Designing an antibody Fv against a Microgenomates nucleotidyltransferase

The target is a nucleotidyltransferase from the Microgenomates group, possibly one domain of the full protein. The site spans several helices and a connecting loop.

Target sequence: MSDKRKDYRLYLLDIKSSCAKISKYTKGISETNFKKDHKTVDAVIKNLEVIGEAASKILPQIREKTHEIEWGKIVSMRNKLIHEYFDLNVDIVWETVTKDIPALKKQVNQALKK

Starting Fv: VH: EVQLVESGGGVVQPGGSLRLSCAASGFPFEFYNIHWVRQAPGKGLEWVSVIAYVRGAKYYADSVKGRFSISRDDSKNSLYLQMNSLRTEDTALYYCAKFDTVGIRFQGKKPPASIVWGQGTTVTVSS VL: QSVLTQPPSASGTPGQRVTISCSGSSSNIGSYDVNWYQQLPGTAPKLLIYSNNDRPSGVPDRFSGSKSGTSASLAISGLQSEDEADYYCAASDSSGQYVFGGGTKLTVL

Backbone model:
Amino acid sequence: MSDKRKDYRLYLLDIKSSCAKISKYTKGISETNFKKDHKTVDAVIKNLEVIGEAASKILPQIREKTHEIEWGKIVSMRNKLIHEYFDLNVDIVWETVTKDIPALKKQVNQALKK
Amino acid sequence: EVQLVESGGGVVQPGGSLRLSCAASGFPFEFYNIHWVRQAPGKGLEWVSVIAYVRGAKYYADSVKGRFSISRDDSKNSLYLQMNSLRTEDTALYYCAKFDTVGIRFQGKKPPASIVWGQGTTVTVSS
Amino acid sequence: QSVLTQPPSASGTPGQRVTISCSGSSSNIGSYDVNWYQQLPGTAPKLLIYSNNDRPSGVPDRFSGSKSGTSASLAISGLQSEDEADYYCAASDSSGQYVFGGGTKLTVL
Repeated sequence: MSDKRKDYRLYLLDIKSSCAKISKYTKGISETNFKKDHKTVDAVIKNLEVIGEAASKILPQIREKTHEIEWGKIVSMRNKLIHEYFDLNVDIVWETVTKDIPALKKQVNQALKK
Repeated sequence: EVQLVESGGGVVQPGGSLRLSCAASGFPFEFYNIHWVRQAPGKGLEWVSVIAYVRGAKYYADSVKGRFSISRDDSKNSLYLQMNSLRTEDTALYYCAKFDTVGIRFQGKKPPASIVWGQGTTVTVSS
Repeated sequence: QSVLTQPPSASGTPGQRVTISCSGSSSNIGSYDVNWYQQLPGTAPKLLIYSNNDRPSGVPDRFSGSKSGTSASLAISGLQSEDEADYYCAASDSSGQYVFGGGTKLTVL
């Protein structure tokens, strides 16, 4: 069991940090250039895995207090990135980065203010 | 249109080798994972191998590990399966296939999915 | 030898509802999404259902999928003669492989 099981705010901070890294790595990059930049793609995927791992450690009853966050889908994402990435479409990674990550950043920031 | 065309099948004796090719067109091949799937006569589908776009990882079914080798040449939009130490149970129609079925989105609607198969190329291993 | 277990055959008459089961384990269906494929005689397989219960464009809504625990089900309502085909479930597994069910031959009587 993780030392962070009793303090879910530390897991939220891990998620926030990884979202910020993804945003930094992809700032100003075009979709075409992102897909050609294998180092950046790998770094983004790694941070998506970190987000999912942190989410998996937040207790279910605490997840109910932040119901605006799609916790089940975030944890499922991590499992797919680890075990199904050979079916992963890079177009979907780009959509996750450009659409889902900004929404999660807002949701996590709101959760941290409570 | 998205197309996959297999070639290189034939008749070979047990212990022999064959190299299958899969030519891709109509999509940016270098960004996608492509699989090999086979079907023995009158039998079901059996997944064989994949080479991933991300990290270039290669995976094989247990039945072919150590005997088959998957590779790709993005400059030629081509996928290859080198088959060594062939056995009679390797007799099958071999398809290459583009699977786009895994969604990692966690906001909103799930993305659309598709799969494209080639027509297959026949491998017969007999003595 | 299929890791995912399907009945080898199923049958129904036009207009009926038919279900095809797919049984796996925690290392595949219990952890990963299920896809369903339709294979008409002499043709390559076609994606019928993905992500347990989603239909690709062009697949009629009389085809539906569901998943519970380590089992999945394909349901076909309003059975038609052109539905006569082989049906396969499939999922990723925890070892990084993709696994197919053994297939179900559906006969429309």

Nothing here was measured: every structure and outcome is a prediction. Numbering is sequential along each chain. Binder residues are labelled heavy-chain or light-chain, and all others belong to the target. Each trial is compared with the parent, the best design up to that point.

Trial 1. Heavy-chain V54R with light-chain D33S and Y98K is expected to give a much stronger binder. The start has no reliable pose. Now the CDR-H2 arginine lies against H38 and V41 and pairs with D42, the CDR-L3 lysine pairs with D87, and the CDR-L1 serine grazes E84. Adding positive charge and removing negative charge plausibly suits these acidic residues, though no substitution is isolated. All three carry forward.

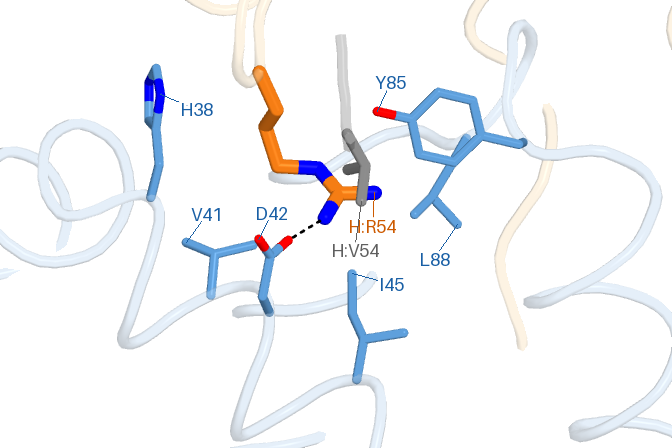
Heavy-chain V54R near H38, V41 and D42, with the old side chain gray, the new one orange and target residues blue. Only one of the repeated predictions is pictured each time, with dashes for its possible hydrogen bonds; the text goes by what most predictions agree on, which may be fewer bonds.

Trial 2. Heavy-chain V50Y, Y53F and F106L are together computed to be unfavorable. In CDR-H2, tyrosine only brushes F86, where valine packed, and phenylalanine loses V90 and most contact with H38. In CDR-H3, leucine keeps I74, M77, T96 and D100 but gives up K73 and L104. Looser packing at any of these places could be responsible.

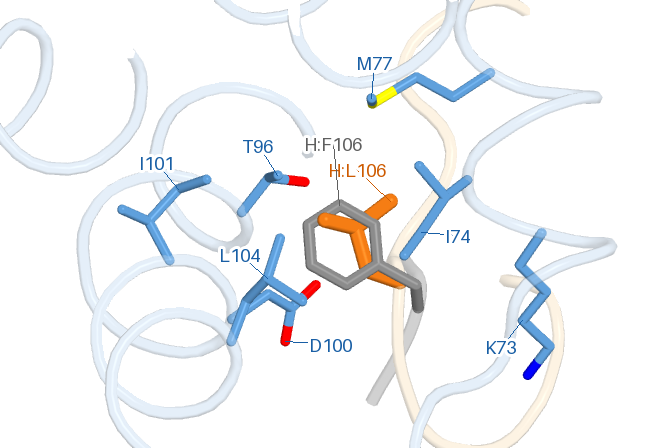
Heavy-chain F106L among K73, I74, M77 and L104.

Trial 3. Heavy-chain I104Q is expected to hurt. Glutamine keeps this CDR-H3 position's contacts with M77 and K80 and adds K73 and S76, but neighboring heavy-chain R105 comes away from I92, E95 and T96. A polar side chain may seat the loop less well, despite touching more of the target.

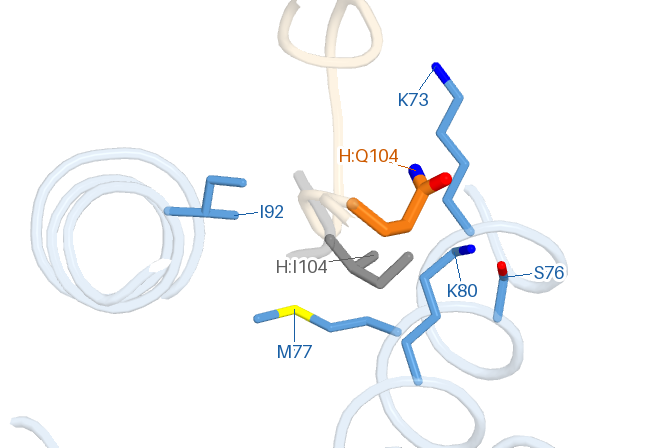
Heavy-chain I104Q beside K73, S76, M77 and K80.

Trial 4. With heavy-chain A52K and R54Y in CDR-H2, the modelled interaction gets much weaker. Lysine adds a hydrogen bond to the F86 backbone, but tyrosine replaces the D42 salt bridge with a hydrogen bond. Heavy-chain N33 and V50 leave F86, and heavy-chain T101 loses its backbone bond to D87. The lost charge pair and crowding around F86 are both plausible causes.

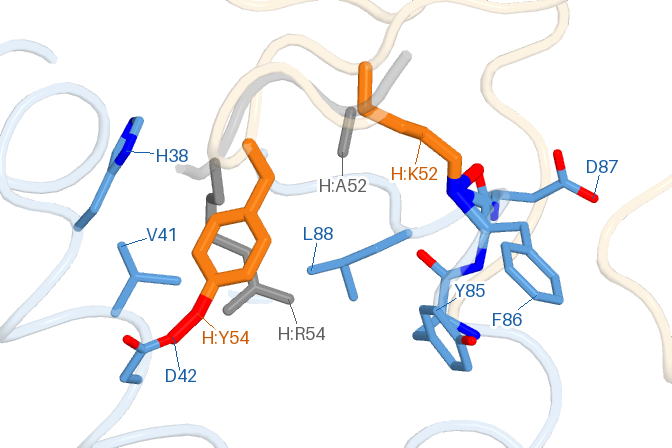
Heavy-chain R54Y and A52K with D42, F86 and D87.

Trial 5. Heavy-chain P112R with light-chain G96R is predicted to be highly advantageous. The CDR-H3 proline had no lasting contact, whereas arginine forms a salt bridge with E95. The CDR-L3 arginine rests against F86, which glycine hardly reached, and light-chain S33 gains a backbone hydrogen bond to E84. Long side chains seem to reach underused surface, and both join the parent.

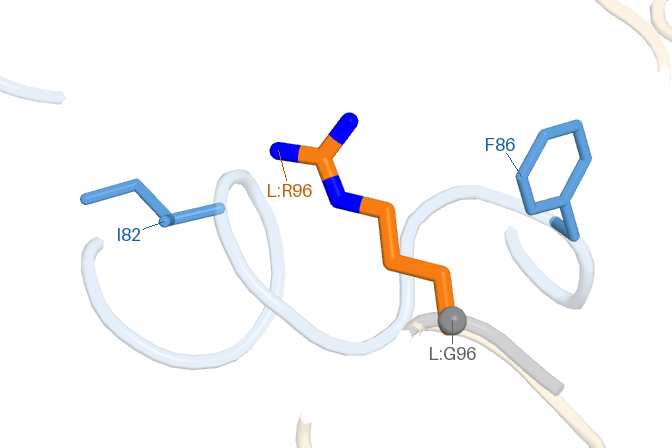
Light-chain G96R next to I82 and F86.

Trial 6. Heavy-chain F106L, G108L and R112F, all in CDR-H3, are expected to make a far weaker binder. The leucine replacing phenylalanine loses M77, T96 and L104, and the one replacing glycine loses a backbone hydrogen bond to K73. The new phenylalanine reaches N89 and I92 but cannot pair with E95. The cost cannot be divided among them.

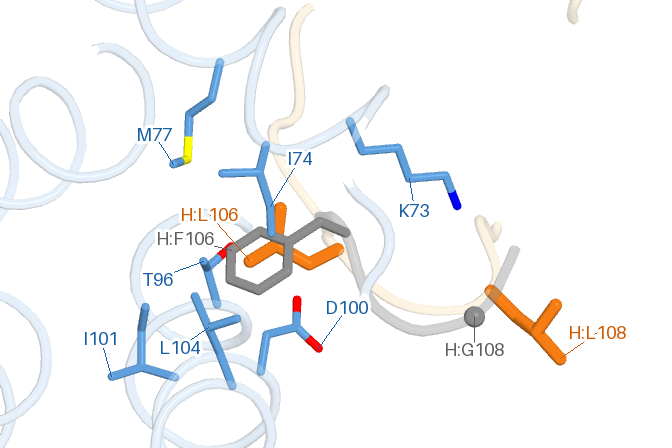
Heavy-chain F106L and G108L near K73, I74, M77 and D100.

Trial 7. Heavy-chain G103L and I104L with light-chain S31T are computed to be very unfavorable. The first leucine trades glycine's backbone hydrogen bond to K80 for packing on I92. The second loses M77 and V93, while threonine merely grazes N79. The E95 salt bridge of heavy-chain R112 also goes, suggesting that extra or reshaped bulk displaces CDR-H3.

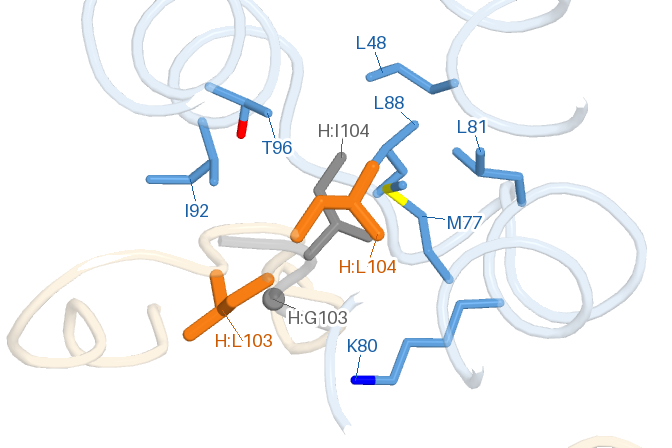
Heavy-chain I104L and G103L among M77, K80, L81, L88 and I92.

Trial 8. Heavy-chain E30Q, G103L and I104S are predicted to be severely damaging. The CDR-H1 position only skims K36, before and after. Leucine covers M77, K80, L88 and I92 but again forfeits the K80 hydrogen bond. Serine abandons isoleucine's packing against M77, K80, L81, L88 and V93. Bulk next door apparently does not compensate.

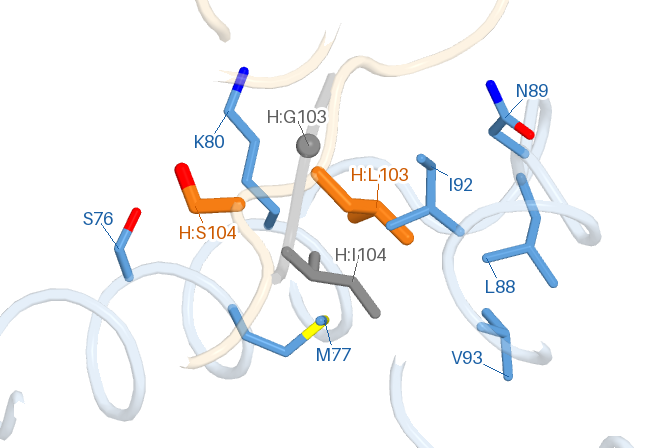
Heavy-chain I104S and G103L with M77, K80, L88 and V93.

Trial 9. Heavy-chain F106Y is expected to hurt badly. Tyrosine still touches K73 and D100 but loses I74, M77, T96, L104 and the backbone hydrogen bond to D100. Only a hydroxyl has been added, so this largely nonpolar pocket between helices probably offers it neither room nor a good partner.

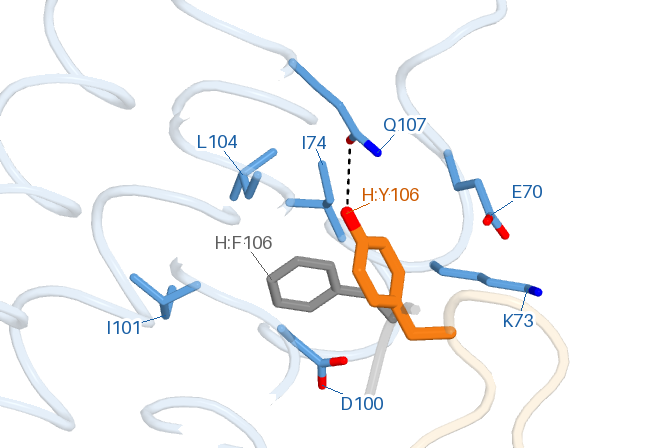
Heavy-chain F106Y near K73, I74, D100 and L104.

Trial 10. Heavy-chain G103N is expected to help. Asparagine keeps the backbone hydrogen bond to K80 that glycine made and leucine lost. It adds no contact, so the contacts leave the gain unexplained. The substitution is kept.

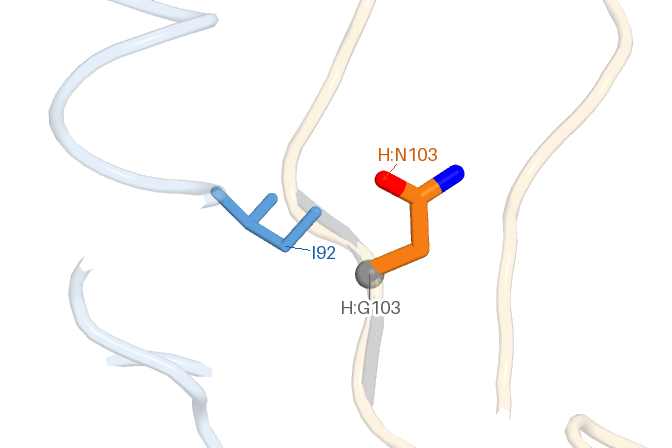
Heavy-chain G103N beside I92.

Trial 11. Under heavy-chain I104S and light-chain S33E, the modelled interaction gets far weaker. The new serine leaves isoleucine's nonpolar patch and just brushes I92. Glutamate loses the hydrogen bonds that the light-chain serine made to E84, and may be repelled by that acid. Either loss could account for the result.

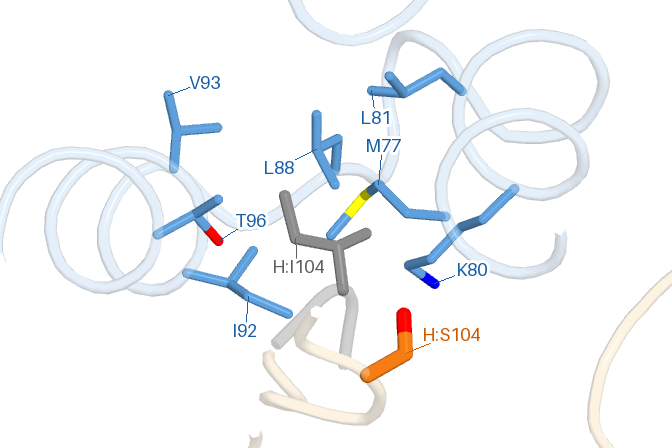
Heavy-chain I104S with M77, L81, L88, I92 and V93.

Trial 12. Heavy-chain F99T is predicted to be tolerated, with essentially no change. Phenylalanine in CDR-H3 packed against D87, and threonine hydrogen-bonds to it instead, while heavy-chain D100 gains a hydrogen bond to N89. The exchange appears even, and the parent stays.

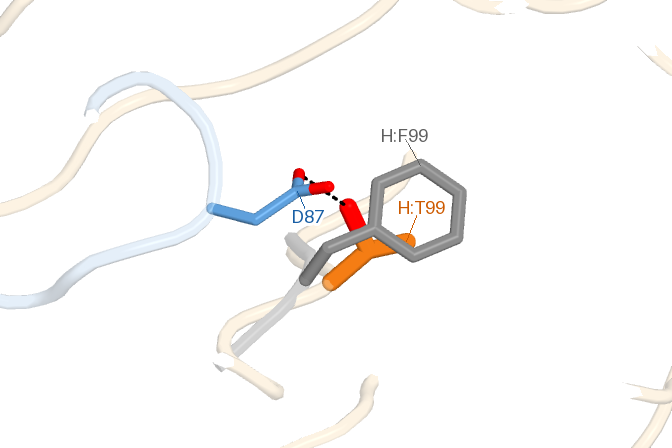
Heavy-chain F99T beside D87.

Trial 13. Heavy-chain N33K in CDR-H1 is computed to be strongly unfavorable. Lysine keeps asparagine's contacts with F86 and adds a salt bridge to D87, but drops the hydrogen bond to the Y85 backbone. Heavy-chain H35 also loses its bonds to F86 and D87. The longer side chain probably disrupts a network worth more than the new charge pair.

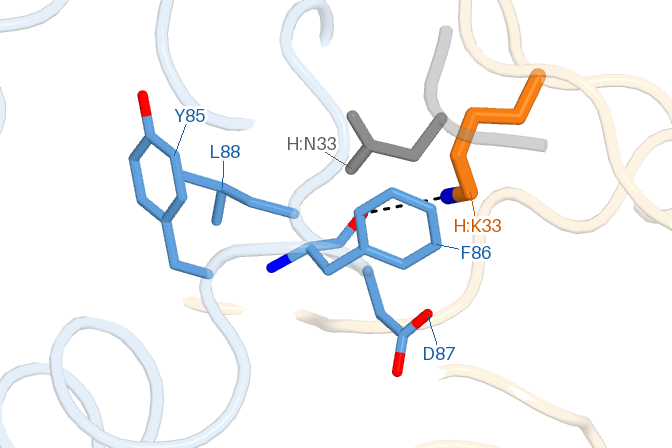
Heavy-chain N33K at Y85, F86 and D87.

Trial 14. Heavy-chain Y53W, N103E and F106R are expected to yield a much weaker binder. No dependable pose remains. In the parent, tyrosine lies on H38 and V90, asparagine bonds to K80 and phenylalanine fills the pocket by I74. Putting a charge in that pocket is a likely problem, but is not isolated.

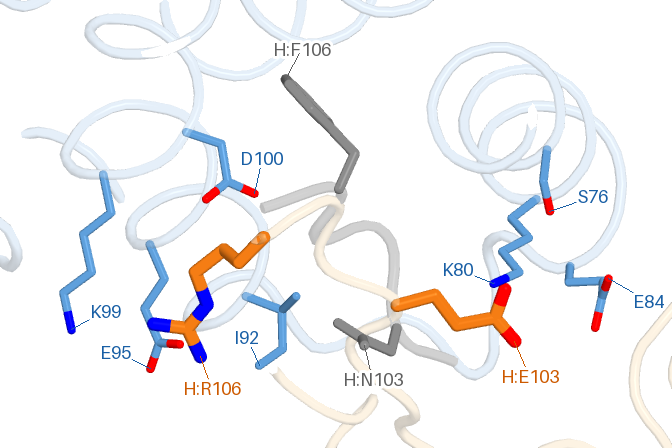
Heavy-chain F106R and N103E laid onto the parent's pose, with K80, E95 and D100.

Trial 15. Heavy-chain F99L and F106K are predicted to be very damaging. Again the pose is uncertain, so no new contacts can be described. The phenylalanines had packed on D87 and in the I74 pocket, respectively. Since the first could become threonine without cost, lysine is the likelier cause, although leucine is untested alone.

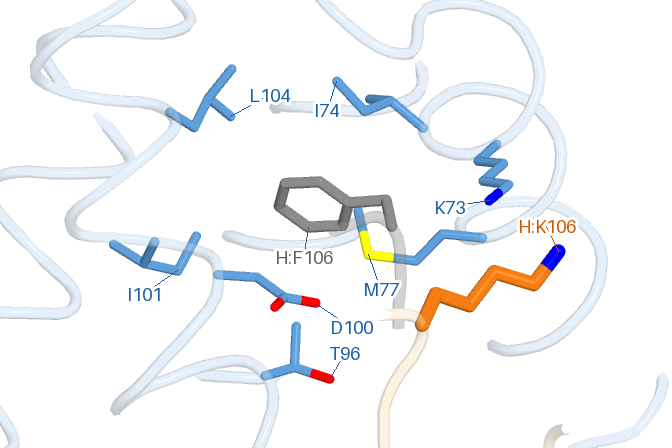
Heavy-chain F106K laid onto the parent's pose, with I74, M77, D100 and L104.

The best design comes from trial 10, combining heavy-chain V54R, G103N and P112R with light-chain D33S, G96R and Y98K. It has a confidently predicted interface and is expected to be a far stronger binder than the start.

Final Fv: VH: EVQLVESGGGVVQPGGSLRLSCAASGFPFEFYNIHWVRQAPGKGLEWVSVIAYRRGAKYYADSVKGRFSISRDDSKNSLYLQMNSLRTEDTALYYCAKFDTVNIRFQGKKPRASIVWGQGTTVTVSS VL: QSVLTQPPSASGTPGQRVTISCSGSSSNIGSYSVNWYQQLPGTAPKLLIYSNNDRPSGVPDRFSGSKSGTSASLAISGLQSEDEADYYCAASDSSRQKVFGGGTKLTVL

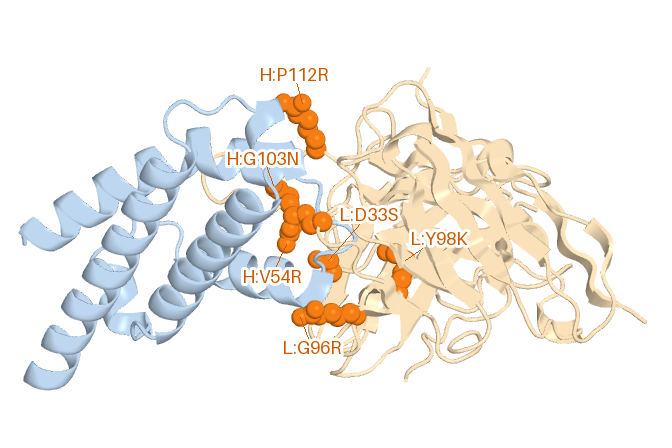
The final complex, with the target pale blue, the binder pale orange and side chains that differ from the start as orange spheres.

The predictions favor two nonpolar anchors in CDR-H3: heavy-chain F106 against I74, M77 and L104, and heavy-chain I104 against M77, L81, L88 and V93. Every variant replacing either fares worse, including the lone tyrosine and glutamine substitutions. Beside them, asparagine is preferred at heavy-chain 103.

On the target's loop, they favor compact hydrogen bonders, heavy-chain N33 and H35, with small heavy-chain V50 and A52 against F86. Heavy-chain 99 accepts phenylalanine or threonine.

Around this core, the favored design sets positive charges against acids: heavy-chain R54 and R55 at D42, heavy-chain R105 and R112 at E95, and light-chain K98 at D87. Light-chain R96 bonds to the I82 backbone, and neutral light-chain S33 to E84. These assignments rest on contacts and grouped substitutions, so individual contributions are uncertain.

The predictions discourage polar or charged anchors, leucine at heavy-chain 103, extra bulk at heavy-chain 50 and 52, an acid facing E84, and a salt bridge gained at the expense of the hydrogen bonds to the target's loop.